A binder for this site on a DUF3168 domain-containing protein from Lysobacter faces a mixed chemical problem. The edge of a β-strand offers backbone hydrogen bonds, aromatic and aliphatic side chains lie between that strand and nearby helices, and acidic residues surround them. Covering the nonpolar surface means coming close to carboxylates that are costly to take out of water.

Target sequence: MPYQIFQWTGDPLQIPERYWASAQAVPPNGGPLIDTVRFTPFTSCIGILASSGEGEDTQIVGIHLSLMDTNDNWFDNGAVAQVMAVLQNYPDNRWIVGQTTIWEDTPTVSAAYQNLVNQIGEADYLSGDDGIYSGALNQVDELEGRYIAA

Starting minibinder, 64 residues: VSEVVWEAVERYPGAKNPEEAFELLREAEKVRRELSAKSPEPGRYKIRVRKVNGLLDVYIEKRV

Every structure and binding outcome here comes from computation, not measurement.

At the start, the binder's second strand pairs with the target's edge strand, I47 with Y125 and V49 with A123. Binder K46 and R48 form salt bridges with target D124. From the binder's helix, F22 and L25 cover nonpolar surface, while R26 reaches target E104 and D105. Each variant is made from, and compared with, the best design so far, called the working design.

The first variant combines P18E, L25E and K51A, and predicted binding is far weaker. In the working design, helix residues P18 and L25 rest against target N118 and Y125, and strand residue K51 contacts target E122. The variant has no reliable pose. A carboxylate pressed against the Y125 ring is a plausible cause, though the swaps cannot be separated.

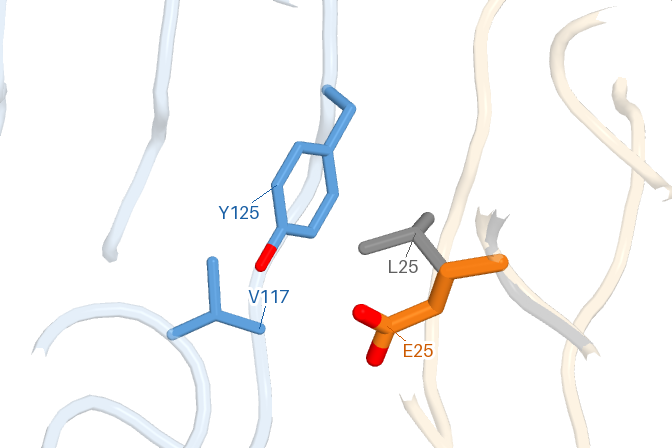
L25E overlaid on the earlier pose, with the old side chain in gray, the new one in orange, and target V117 and Y125 in blue. The close-ups each come from a single predicted structure, whose polar contacts are dashed; some don't hold up in repeat predictions, and the text doesn't count them.

With I47H, R50P and K51I, all in the pairing strand, predicted affinity falls sharply. The binder adopts a different pose: H47 trades the backbone pairing with target Y125 for hydrogen bonds to E122, A123 and D124, P50 lies against target G121 and E122, and I51 makes no lasting contact. Proline has no backbone NH and suits strands poorly, so it may share the blame with the polar histidine.

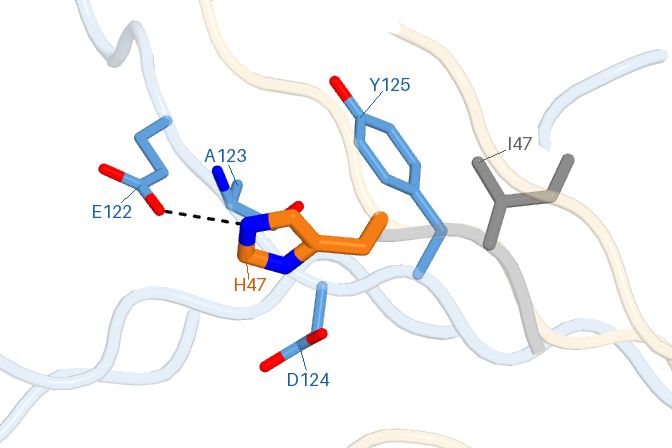
I47H beside target E122, A123, D124 and Y125.

A8E, R50K and E61L together bring a predicted gain, and this becomes the working design. Position 8 stays clear of the target, and position 50 still only grazes target E122. E61, on the binder's third strand, sat near target D124, whereas leucine makes no steady contact, so relief of charge repulsion is a reasonable but unisolated explanation. Binder R48 now also lies against D124, while V1 loses its contact with target Q139 and R26 some of its contact with E104.

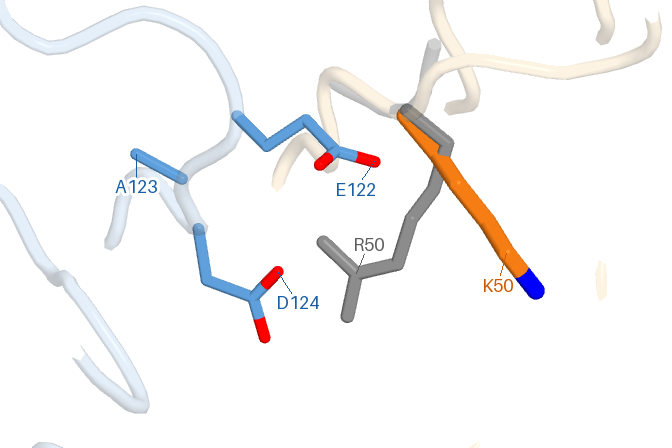
R50K near target E122, A123 and D124.

Swapping in L25I, R33A and G43F makes the modelled interaction much weaker. I25 still meets target Y125, A33 gives up a faint touch on T101, and F43, in a binder loop, reaches target G128 and Y147. Meanwhile binder R32 and P42 lose their packing against S127 and Y147. The bulky ring may displace the loop, or β-branched isoleucine may sit poorly in the helix.

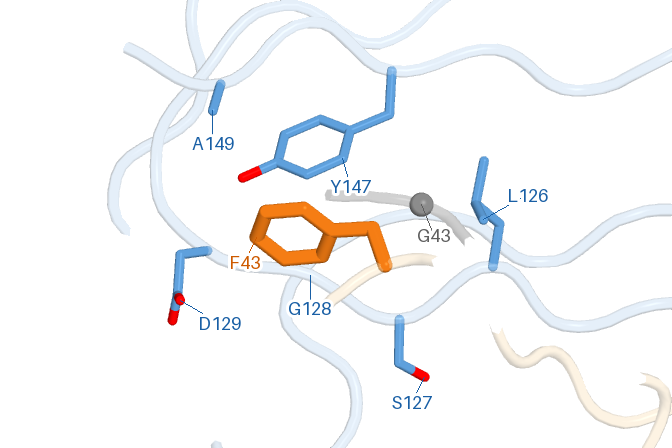
G43F among target L126, G128, Y147 and A149.

R32Q alone makes the design more likely to bind, by the model. In the working design, this helix arginine simply leans on target S127. Glutamine keeps that contact and hydrogen-bonds to the S127 backbone, suggesting that a shorter, neutral amide fits the gap well. Binder V4 also gains contact with target N138 and Q139, and R26 with E104. The swap is carried forward.

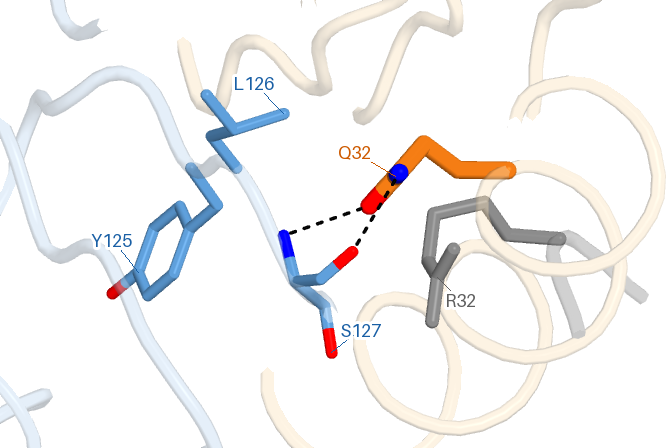
R32Q next to target Y125, L126 and S127.

The single swap R48E gives a large predicted loss. Arginine at this strand position lies against target D124 and forms a salt bridge with it; with glutamate, the binder cannot be placed with confidence. The likely reason is that attraction turns into repulsion right beside the paired strands.

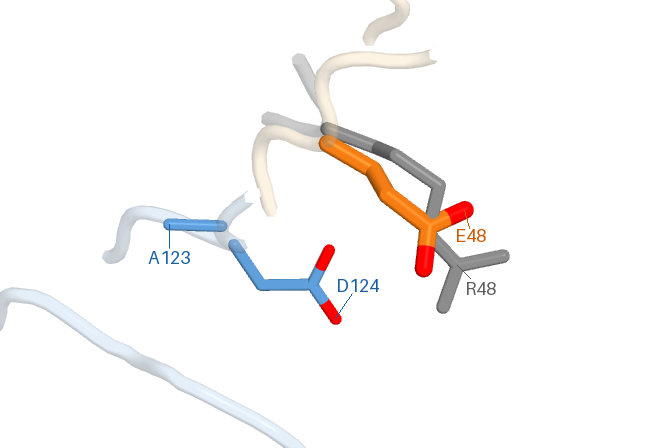
R48E overlaid on the earlier pose, with target A123 and D124.

For E29L, Y45F and L61K, predicted affinity falls. Helix residue E29 hydrogen-bonds to target T100, although it sits near the like-charged E104. Leucine replaces that bond with packing against T100 and T101, and binder R33 loses its packing on target G128. F45 only brushes target L126, as tyrosine did, and K61 has no steady partner. The hydrogen bond may be worth more than the repulsion costs, but the other swaps could contribute.

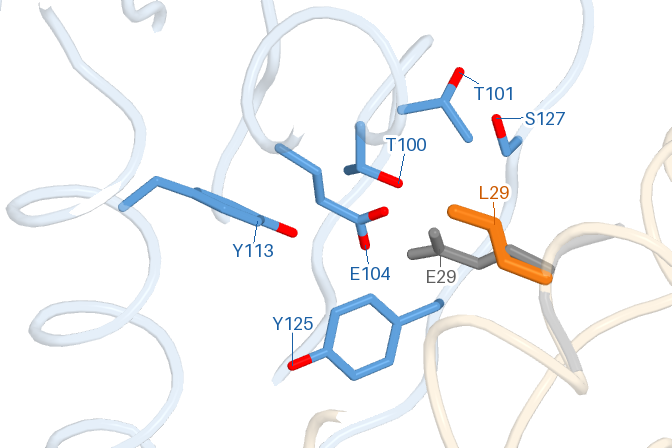
E29L facing target T100, T101 and E104.

A variant carrying R26L, I47E and R48Y is far less likely to bind, by the model, and yields no dependable pose. It removes R26's salt bridges to target E104 and D105 and R48's to D124, and puts a charge where I47 covered target Y125. Losing positive charge while adding a carboxylate probably suits this acidic surface badly.

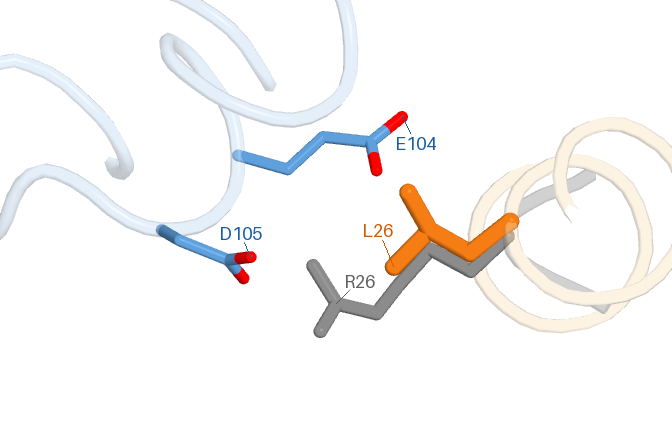
R26L overlaid on the earlier pose, with target E104 and D105.

W6F, P18Q and E29P leave predicted binding much weaker. Position 6 loses its faint contact with target E144, Q18 only skims N118, and P29 touches T101 without the hydrogen bond to T100. Binder F22 and Q32 also lose packing against target Y113 and S127, as does V4 against N138. Losses on both sides of position 29 would fit a helix distorted by proline, though that swap is not tested alone.

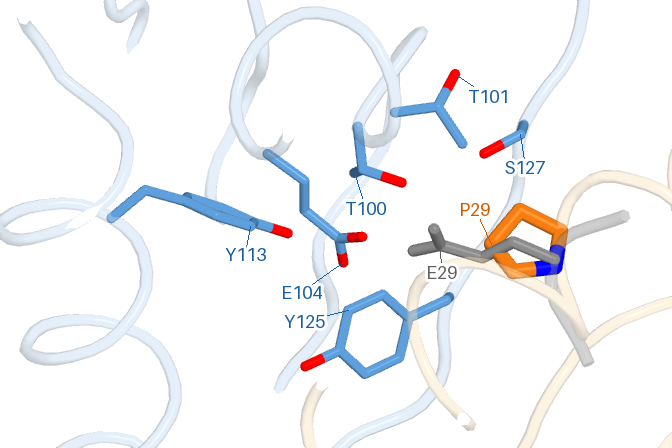
E29P with target T100, T101, Y113 and S127.

With R33M, G43N and I60V, the modelled interaction gets stronger, and all three enter the working design. Before the swap, helix residue R33 touches target T101, hydrogen-bonds to S127 and G128, and forms a salt bridge with D129; methionine keeps only packing against S127 and G128. In the loop, where glycine hardly reached the target, N43 lies against R146 and hydrogen-bonds to the backbone of Y147. V60 stays off the interface, and binder V4 loses target N138. The new loop contacts may outweigh the losses, but no swap can be credited individually.

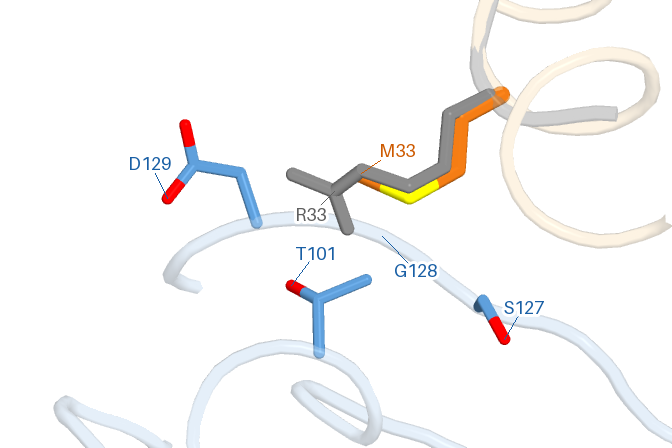
R33M alongside target T101, S127, G128 and D129.

F22Y leaves predicted affinity about where it was. Either ring on the binder's helix sits against target Y113, Q114 and V117, so the added hydroxyl seems tolerated without being useful. The working design keeps phenylalanine.

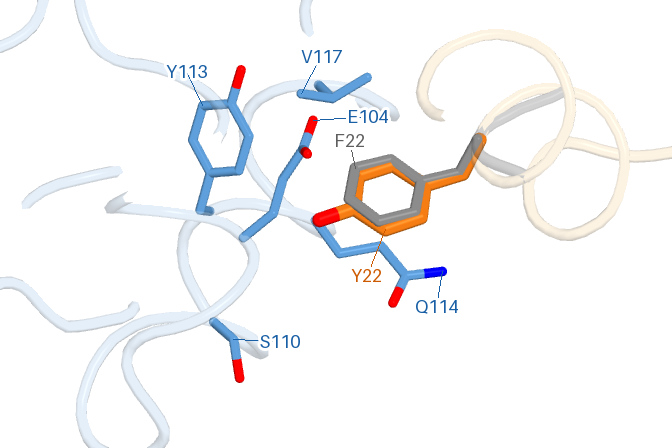
F22Y against target Y113, Q114 and V117.

After R26K, predicted binding is essentially unchanged. Lysine still rests on target E104 but lacks arginine's salt bridges to E104 and D105. Those bridges may be worth little, or a positive charge nearby may be enough. Arginine stays.

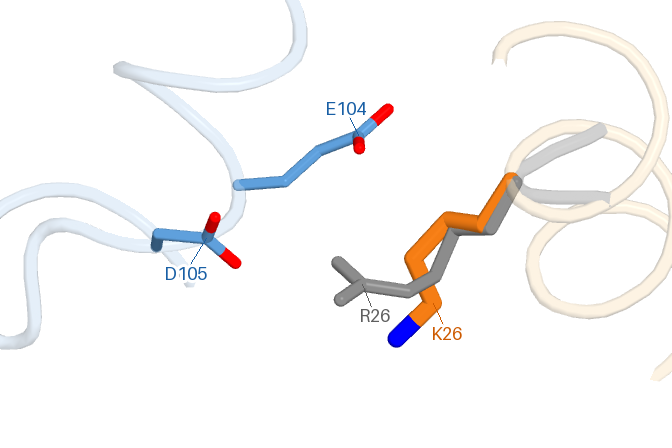
R26K beside target E104 and D105.

Combining W6N, M33L and V49N produces a steep predicted loss, with no trustworthy pose. In the working design, W6 grazes target E144, M33 covers S127 and G128, and V49 pairs with A123 while its side chain meets Y125. Asparagine is more polar than valine and less suited to a strand, which makes V49N a suspect without clearing the other two.

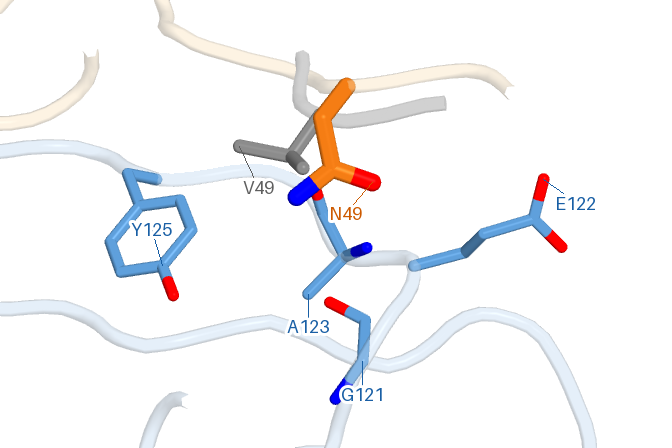
V49N overlaid on the earlier pose, with target E122, A123 and Y125.

When V4I, L25E and R26Q are introduced, predicted affinity drops a long way. The original residues contact target Q139, Y125 and the E104–D105 pair, respectively, and the variant's placement is too uncertain to assign new contacts. Both variants containing L25E fare badly, consistent with Y125 needing a nonpolar neighbor, although each carries other swaps.

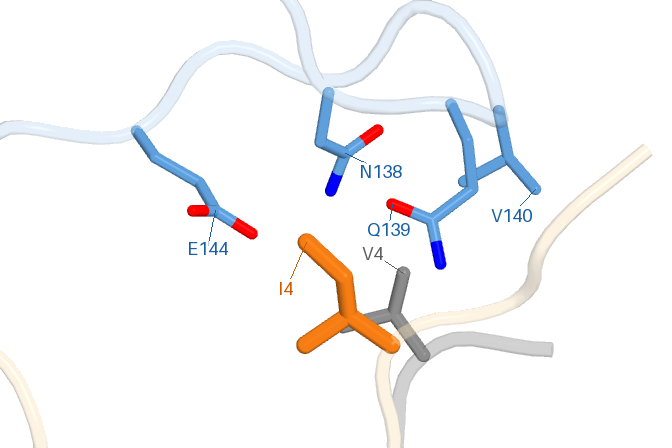
V4I overlaid on the earlier pose, with target N138, Q139, V140 and E144.

E3D, I47V and R63K make the binder much less likely to bind, by the model. V47 retains both pairing and packing with target Y125, and K63 retains the third strand's salt bridge to target E144. D3 loses a marginal touch on target Q139, and binder V4 and R48 lose packing against Q139 and D124. These modest changes do not readily explain so large an effect.

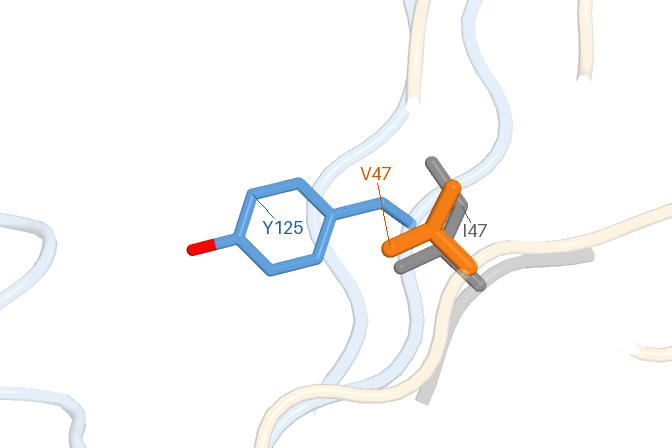
I47V next to target Y125.

With F22R, E29Q and R48E, the modelled interaction becomes far weaker, and no convincing pose emerges. The swaps put a charge where F22 covered target Y113, Q114 and V117, alter the hydrogen-bond partner of target T100, and reverse the charge facing D124. R48E caused a large predicted loss by itself, so little can be concluded about the other two.

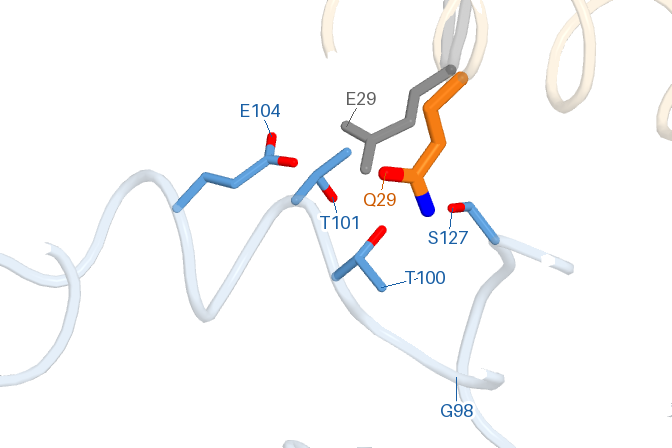
E29Q overlaid on the earlier pose, with target T100, T101 and E104.

The best design overall carries A8E, R32Q, R33M, G43N, R50K, I60V and E61L. Its predicted binding is far stronger than that of the starting design, and its interface is modelled with confidence.

Final sequence: VSEVVWEEVERYPGAKNPEEAFELLREAEKVQMELSAKSPEPNRYKIRVKKVNGLLDVYVLKRV

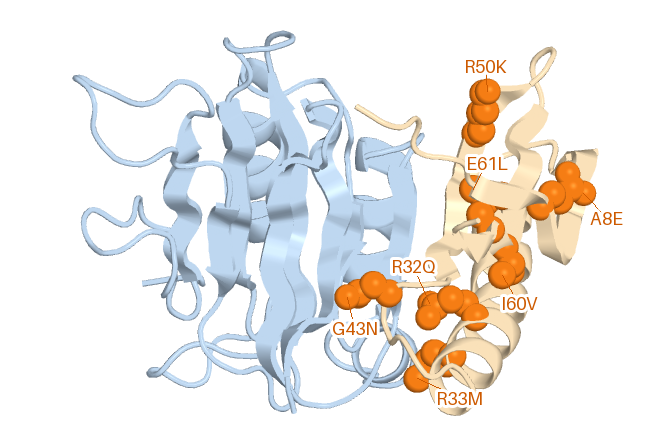
The final complex, with the target in pale blue, the binder in pale orange, and side chains that differ from the start as orange spheres.

The predictions favor a binder that pairs a strand with target A123 and Y125 and surrounds the Y125 ring with nonpolar side chains, here L25, I47 and V49. They also favor positive charge facing target D124, supplied by K46 and R48, with the most direct evidence at position 48. On the binder's helix, phenylalanine and tyrosine serve about equally at 22, as do arginine and lysine at 26, while glutamine at 32 improves on arginine and bonds to the backbone of target S127. Hydrogen-bonding side chains at binder positions 29 and 43, methionine at 33 and an uncharged residue at 61 also appear suitable, though only combined swaps support them.

The clearest thing to avoid is an acidic residue at binder position 48. The combined variants also argue against charged or polar side chains at 25, 47 and 49, and against proline within the helix or the pairing strand. Even a set of conservative swaps that preserves the main contacts can carry a large predicted loss.